The binder covers a mostly helical surface of SarZ, an HTH-type transcriptional regulator from Gammaproteobacteria, where nonpolar side chains lie among polar and basic ones. It is a 75-residue minibinder. All structures and changes in binding described here come from a computational model's assessment of predicted interfaces, and none has been measured.

Target sequence: MKNNKNLLLKNQLCFALYAATNSITRVYRPKLDKVGITYPQYLVLLVLWEFDGLTIKELATRLRLNSAMITPLVKRLEKIELIFRKRNSEDERKVNVFLTTKGKKLENSVSELQKQVASRTDLSDSNFYKLRDTLHNLVDTLSMDQSSSVVD

Starting binder sequence: DNRLIRIFDRLFELLFWEDDRDELFELASKFADALESGGDPRELLRILERMMKYVSSEDGKAAIRELRAILESEQ

Predicted complex (target, then binder):
């Protein structure tokens, strides 16, 4: 009969985020499959469509991933001819990643795909962007404890 | 060949959500490099076995088992 309400599953922010993420990525997957890319590959392309020519490290930073996670994604995207790498002689940290013509053209198709996924949420524009911004703020807050205890 | 690559891309996507993802992505990078270098099935199988020790999701485990089955059938 007695429950600690803070321990009820429905009251767990962590579970809500887990379930929401799973639900959204399930909507993305069949759509991304039709264009021949995975969700992490899609994230790399999102960054490049905004800022072409980034290094592996810059991609990793923007995606909050380490470089070991980015390199296989970039190699795979290169094999399917959506990007190409332009590297300096020996330093892997100086590899720059560029969209091909095919990769640039894919943006419009994926833009329509993203609109379809966004519409499945049935959120008003106001609630959609408020939720997004709230989540970005949460990530920033939790990241500050790890990397910026001395930064104002 | 194409099936192996498709399942590996799926596995890599699933690893994105794992708690031990830094370790798993290091192993996945080694798998991709080994595959690109000639695809020695024995080395690929060893890497998959190490990944199985860290993967917690059932979908991830299933993808690893599928990759293992493909590699074993090529021997």
């Amino acid at each position: 009969m007695k429950n600690n309400k803070n321990l009820l599953l429905k009251n767990q922010l962590c579970f809500a985020l887990y379930a929401a993420t799973n639900s959204i990525t399930r909507v993305y997957r069949p759509k991304l499959d039709k264009v021949g890319i995975t969700y992490p590959q899609y994230l790399v392309l999102l960054v490049l469509w905004e800022f072409d020519g980034l290094t592996i490290k810059e991609l990793a930073t923007r995606l909050r991933l380490n470089s070991a996670m980015i390199t296989p994604l970039v190699k795979r995207l290169e094999k399917i001819e959506l990007i190409f790498r332009k590297r300096n002689s020996e330093d892997e940290r100086k590899v720059n990643v560029f969209l091909t013509t095919k990769g640039k053209k894919l943006e419009n198709s994926v833009s329509e795909l993203q609109k379809q996924v966004a519409s499945r949420t049935d959120l008003s524009d106001s609630n959609f962007y408020k939720l997004r911004d709230t989540l970005h703020n949460l990530v920033d807050t939790l990241s500050m404890d790890q990397s910026s205890s001395v930064v104002d | 060949d194409n099936r192996l690559i498709r399942i590996f891309d799926r596995l890599f996507e699933l690893l994105f959500w794992e708690d031990d993802r830094d370790e798993l992505f290091e192993l996945a990078s080694k798998f991709a490099d080994a595959l690109e270098s000639g695809g020695d099935p024995r080395e690929l199988l060893r890497i998959l076995e190490r990944m199985m020790k860290y993967v917690s999701s059932e979908d991830g485990k299933a993808a690893i088992r599928e990759l293992r089955a493909i590699l074993e059938s090529e021997q």

Each mutant is built on the best design so far, called the parent, and compared with it. All swaps are in the binder.

## Mutant 1: I5→L

I5 lies in the binder's helix 1 and has no assignable contacts, because the starting design cannot be placed reliably on the target. With I5→L, the binder is predicted to outperform its parent. The complex now takes a defined arrangement, with L5 against target R76. Leucine branches farther from the backbone than isoleucine, which may suit both the helix and the nonpolar stem of the arginine. The swap is carried forward.

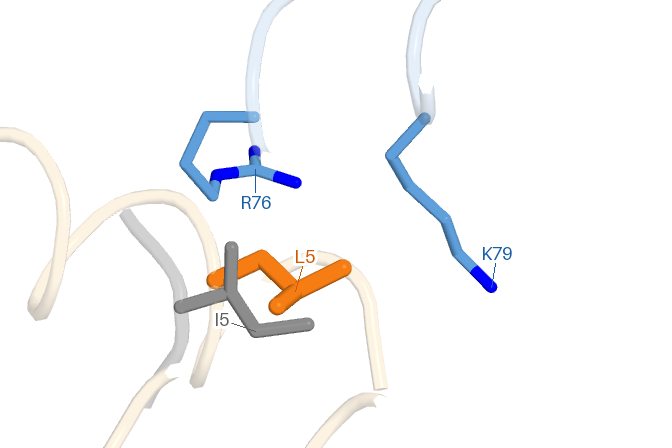
I5→L, with the old side chain in gray, the new one in orange, and target R76 and K79 in blue. These views use one predicted model apiece and draw its polar contacts as dashes; the text goes by what most predictions agree on, which may be fewer bonds.

## Mutant 2: N2→E/W17→F

In helix 1, N2 has no lasting contact with the target, while W17 rests on target T21, T25 and Y39. In the N2→E/W17→F mutant, predicted recognition of the target is poorer than in the parent. F17 reaches the same residues, but binder F8 leaves target R76 and binder S29 leaves target P72. The smaller ring may fill its site less well, although this pair cannot separate the two swaps. Neither is kept.

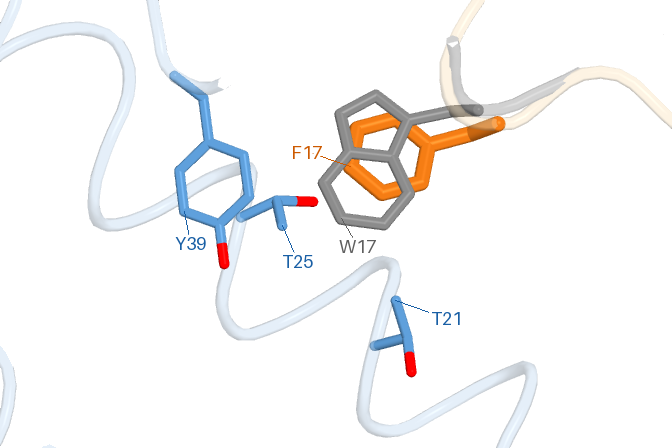
W17→F beside target T21, T25 and Y39.

## Mutant 3: A32→I/E36→D

In helix 2, A32 touches target P72, and E36 forms salt bridges with target K75 and R85 while lying near the target's like-charged E78. The modeled change is A32→I/E36→D, and it appears to enhance binding. I32 spans target P72, K75 and R76, and the shorter D36 pairs with target K79, clear of E78. Broader packing, reduced repulsion or both may outweigh the contacts lost in helix 1, including that of binder F12 with target M69. Both swaps are retained.

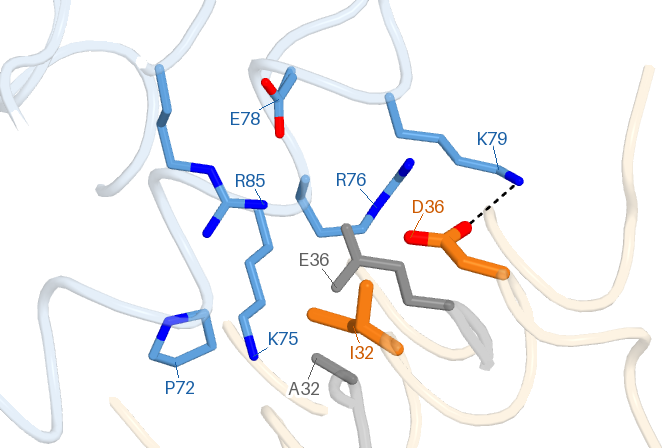
A32→I/E36→D among target P72, K75, R76, E78, K79 and R85.

## Mutant 4: D1→S/F12→V

D1, at the binder's N terminus, makes no consistent target contact, whereas F12 in helix 1 lies on target P72 and L73. If D1→S/F12→V is made, the parent is expected to be outperformed as a binder. V12 only grazes L73, but binder E13, D20 and F25 gain packing against target T38, M69 and P72, respectively. Removing a bulky ring may let its neighbors settle closer, though neither swap is tested alone. This mutant becomes the parent.

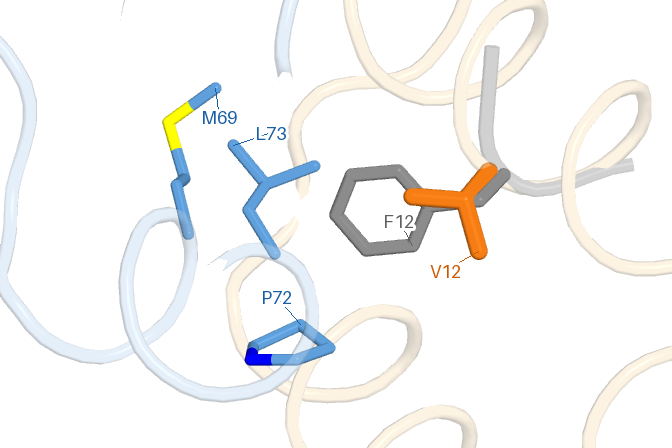
F12→V near target M69, P72 and L73.

## Mutant 5: L5→Q/F25→Q

Binder L5 leans on target R76, and F25 in helix 2 covers target A68, M69 and P72. Assessed with L5→Q/F25→Q, the binder is predicted to underperform the parent by a wide margin. No dependable bound arrangement emerges. Polar amides probably substitute poorly for hydrophobic packing, but the share of each swap is unknown. The parent stays.

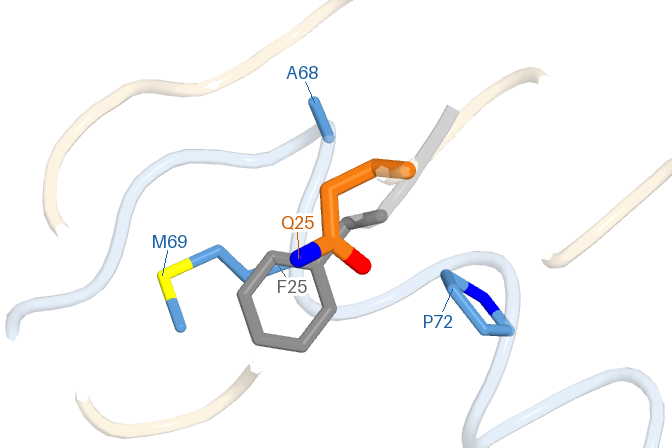
F25→Q with target A68, M69 and P72.

## Mutant 6: K30→E/S37→A

K30 and S37 both lie in helix 2, and neither steadily engages the target. In the K30→E/S37→A mutant, computed recognition is far poorer than in the parent. The new side chains also stay off the target. Elsewhere, binder D22 and F25 lose target A68, F25 gains target L73, and binder R21 replaces D20 against target M69. These shifts do not readily explain so large a loss. The swaps are dropped.

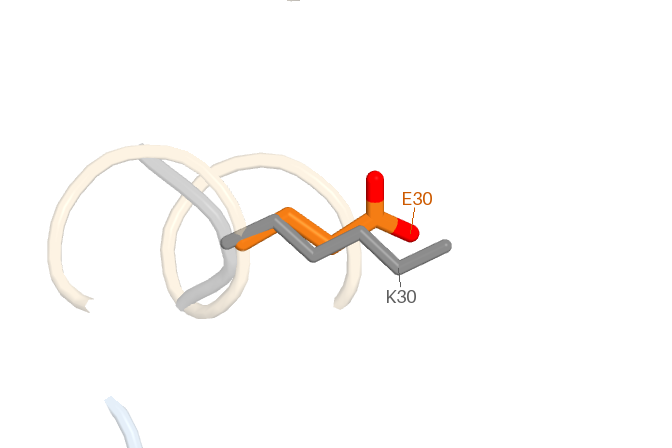
K30→E, with no target residue near enough to draw.

## Mutant 7: F8→I/E13→D

In helix 1, F8 lies against target R76, and E13 against target T38 and P40. Modeling F8→I/E13→D suggests that it greatly impairs binding. I8 no longer holds a target contact, while D13 keeps the earlier packing and adds a salt bridge to target R29. Losing the aromatic ring beside the arginine is a plausible cause, although the shorter acid could contribute. A new salt bridge evidently does not ensure a better prediction, and the parent is retained.

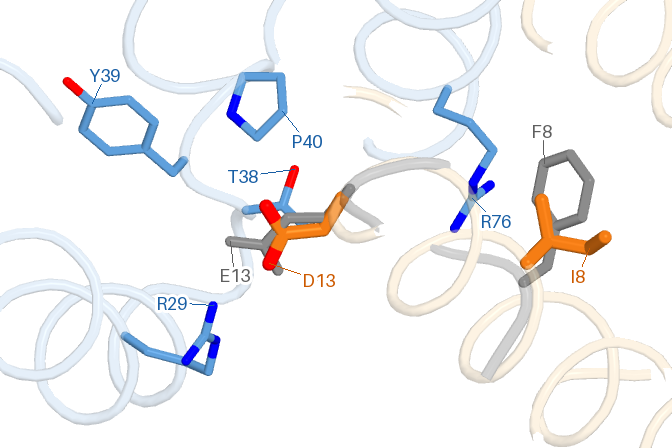
F8→I/E13→D with target R29, T38, Y39, P40 and R76.

## Mutant 8: D9→A

D9 in helix 1 forms a salt bridge with target R76. If D9→A goes ahead, the parent is predicted to be much the better binder. The mutant cannot be positioned with confidence and is discarded. Alanine cannot offset the arginine's charge, and the lost pairing may also have held R76 in place for binder L5, F8 and I32.

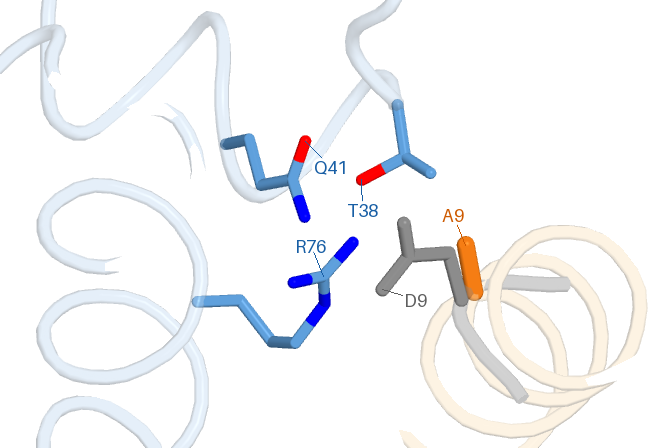
D9→A laid onto the parent's pose, near target T38, Q41 and R76.

## Mutant 9: D59→E

D59 sits in helix 4, without a regular partner on the target. With D59→E, the binder underperforms the parent in the model. E59 has no partner either, yet the interface shifts as in mutant 6, with binder D22 and F25 leaving target A68. The contacts do not reveal how this conservative swap acts, and it is not kept.

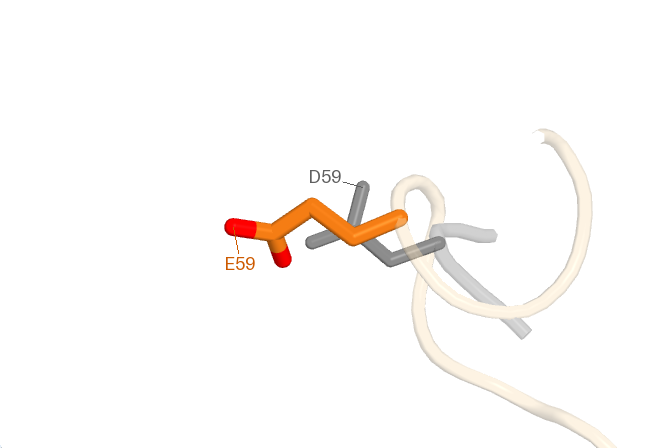
D59→E, with no target residue within drawing distance.

## Mutant 10: D22→E/I32→T

In helix 2, D22 hydrogen-bonds to target N66 and touches target A68, while I32 spans target P72, K75 and R76. In the D22→E/I32→T mutant, predicted recognition falls far below the parent's. E22 preserves the hydrogen bond but loses A68, T32 retains only K75, and binder F8 comes away from R76. The smaller, more polar threonine probably weakens this packing cluster, though its effect is not isolated. Both swaps are set aside.

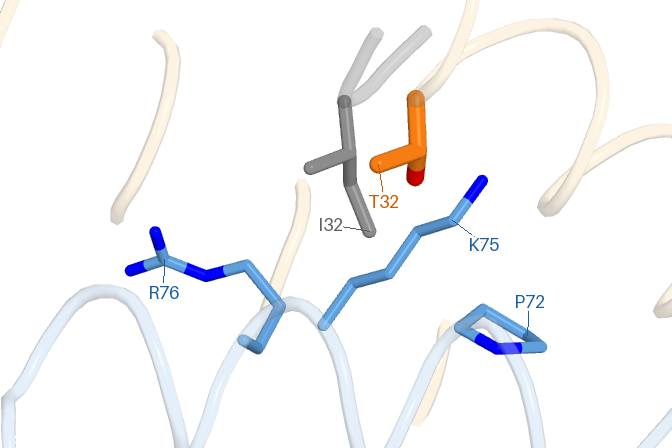
I32→T beside target P72, K75 and R76.

## Mutant 11: N2→E

N2, at the start of helix 1, has no persistent target contact. Here N2→E is modeled alone, and it appears to leave binding about the same. E2 likewise stays free of the target, with minor packing changes elsewhere. This points to W17→F as the likelier source of the loss in mutant 2, although that comparison uses an earlier parent. N2 is retained.

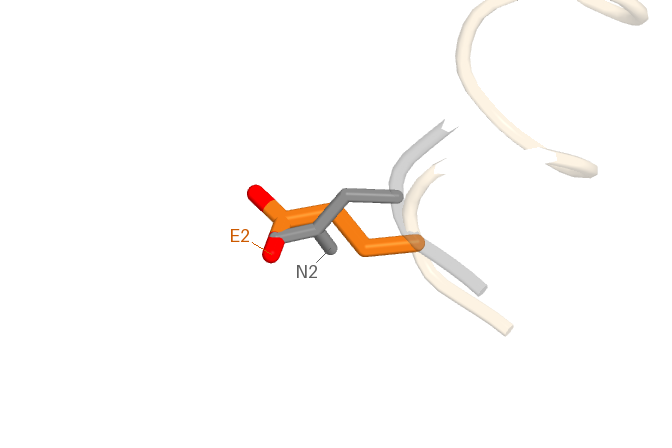
N2→E, with no target residue close enough to show.

## Mutant 12: F25→G

The ring of binder F25 covers target A68, M69 and P72. Should F25→G be made, the parent is expected to bind far better than the mutant. The model no longer settles on a credible complex. Glycine removes the entire side chain from a nonpolar patch and may also loosen helix 2. The parent keeps F25.

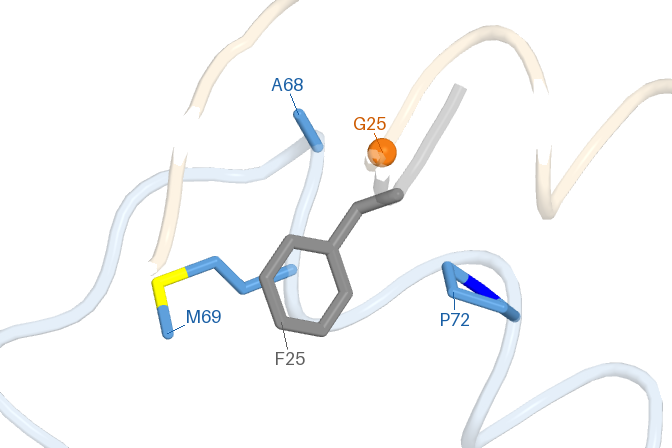
F25→G superimposed on the parent's pose, with target A68, M69 and P72.

## Mutant 13: F8→E/D9→H

Binder F8 and D9 both engage target R76, through packing and a salt bridge, respectively. Assessment of F8→E/D9→H predicts a binder that falls far short of the parent. Its placement on the target is uncertain. An acid at position 8 apparently cannot make up for removing the ring and the original carboxylate together. Neither swap is adopted.

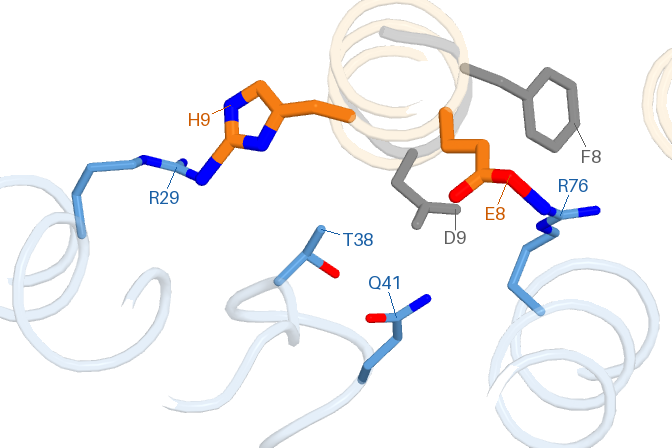
F8→E/D9→H with target R29, T38, Q41 and R76.

## Mutant 14: D9→I

This swap replaces binder D9, the charge partner of target R76, with a branched hydrocarbon side chain. In the D9→I mutant, modeled recognition is much poorer than in the parent, and no reliable binding mode is found. Since both alanine and isoleucine fare badly, the missing carboxylate is a likelier explanation than side-chain size. D9 stays.

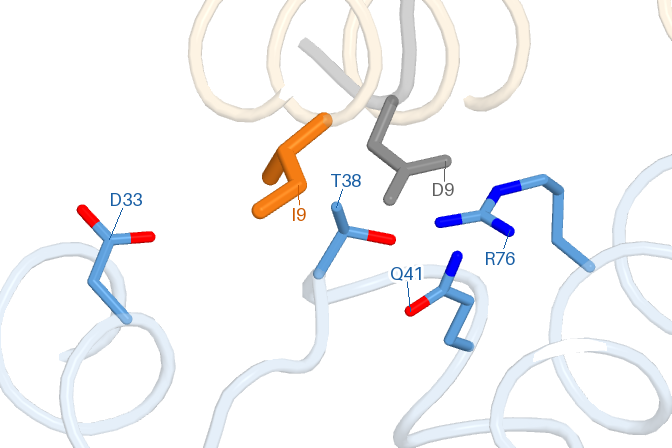
D9→I laid onto the parent's pose, near target D33, T38, Q41 and R76.

## Mutant 15: F25→Y/D33→I

In helix 2, F25 rests on target A68, M69 and P72, and D33 forms a salt bridge with target K75. The pair modeled is F25→Y/D33→I, and it appears to impair binding. Y25 keeps only M69, I33 touches K75 without pairing with its charge, and binder S29 loses its hydrogen bond to that lysine. A hydroxyl on a nonpolar patch, the loss of the lysine's polar partners, or both could be responsible. The parent is unchanged.

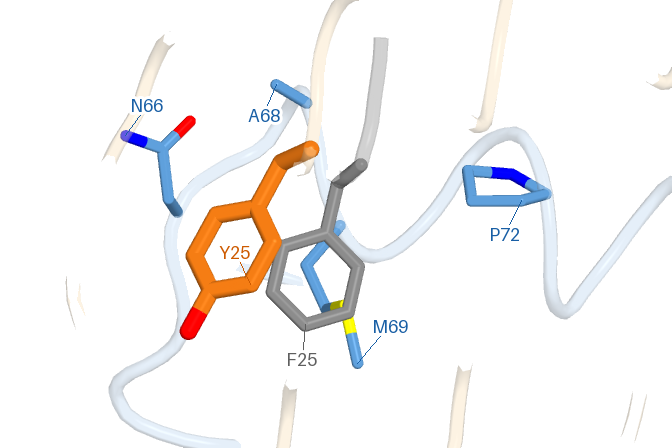
F25→Y beside target N66, A68, M69 and P72.

## Mutant 16: R10→H/F16→L

In helix 1, R10 lies close to the like-charged target R29, and F16 nestles among target P40, L43, L65 and M69. If R10→H/F16→L is introduced, the parent is predicted to remain the better binder. H10 only brushes target R29 and T38, L16 scarcely reaches L65 and M69, and binder W17 loses target Y39. Any relief of repulsion seems outweighed by poorer filling of the hydrophobic site. The pair is not carried forward.

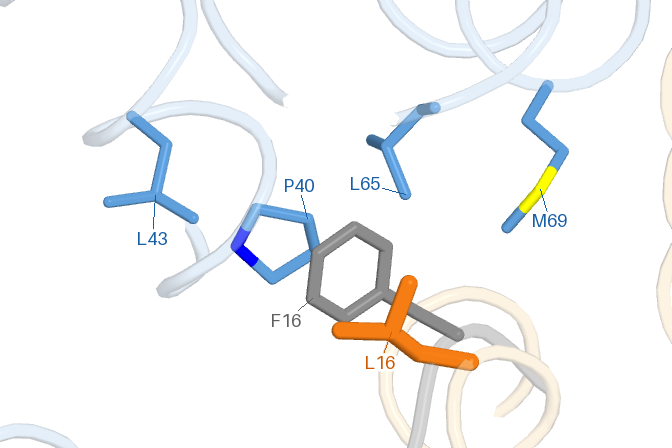
F16→L among target P40, L43, L65 and M69.

## Mutant 17: D9→G/E13→D

Binder D9 pairs with target R76, and binder E13 lies along target T38 and P40. With D9→G/E13→D, the binder is computed to underperform the parent severely, leaving no trustworthy arrangement to inspect. The single swaps at position 9 suggest that losing the carboxylate would suffice, though glycine's flexibility and E13→D may add to the cost. Both swaps are rejected.

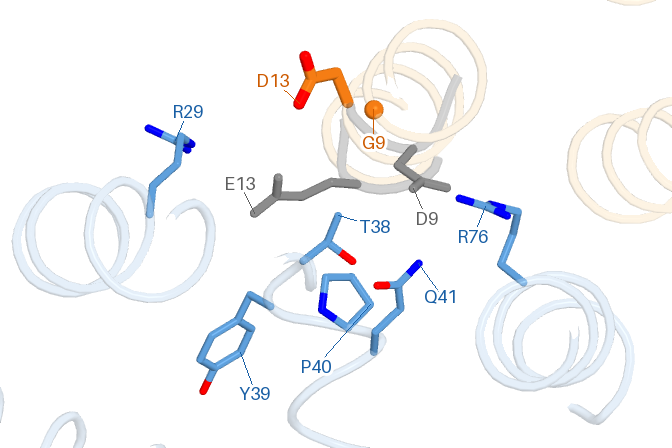
D9→G/E13→D overlaid on the parent's pose, with target R29, T38, Y39, P40, Q41 and R76.

## Mutant 18: L5→Q/S29→W

Binder L5 contacts target R76, while S29 in helix 2 sits against target P72 and hydrogen-bonds to target K75. In the L5→Q/S29→W mutant, predicted recognition is far poorer than in the parent. The model cannot locate the binder with confidence. Tryptophan may be too large for the serine's place, but L5→Q, shared with mutant 5, could also account for the result. The parent stands.

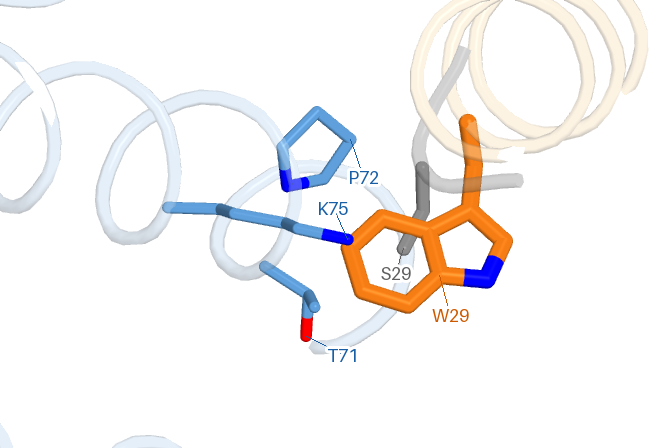
S29→W near target T71, P72 and K75.

## The resulting design and its interface

The best design is mutant 4, which carries D1→S/I5→L/F12→V/A32→I/E36→D relative to the start. It is predicted to bind far better than the starting design, and its interface is modeled with confidence.

Final binder sequence: SNRLLRIFDRLVELLFWEDDRDELFELASKFIDALDSGGDPRELLRILERMMKYVSSEDGKAAIRELRAILESEQ

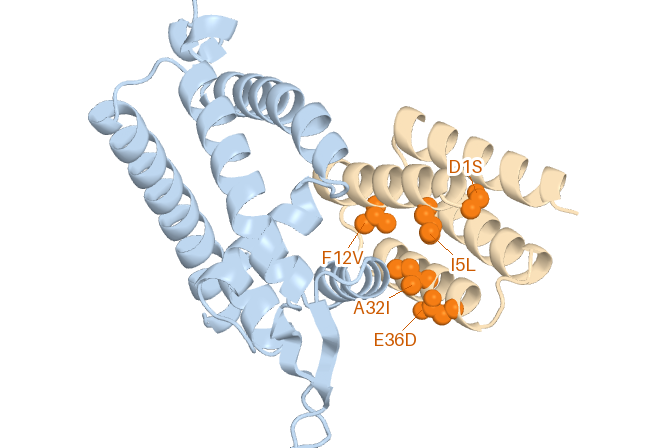
The final complex, with the target in pale blue, the binder in pale orange and the side chains that differ from the start as orange spheres.

The predictions favor a binder whose first two helices surround the target's basic side chains with both charge partners and nonpolar packing. Target R76 is best served by binder D9, supported by L5, F8 and I32. Binder S29 and D33 supply polar partners for target K75, and binder D36 pairs with target K79. Aromatic residues cover the rest: binder F25 on target A68, M69 and P72, binder F16 among target P40, L43, L65 and M69, and binder W17 on target T21, T25 and Y39. Single swaps support the choices at positions 5, 9 and 25, whereas the others, including the smaller valine at 12, rest on paired swaps.

The predictions most clearly disfavor removing the binder's acid at 9 or its ring at 25. More tentatively, they argue against smaller side chains at 8, 16 and 17, more polar ones at 5, 25 and 32, and bulk at 29. Positions away from the interface also need checking, since even a conservative swap there can lower predicted binding.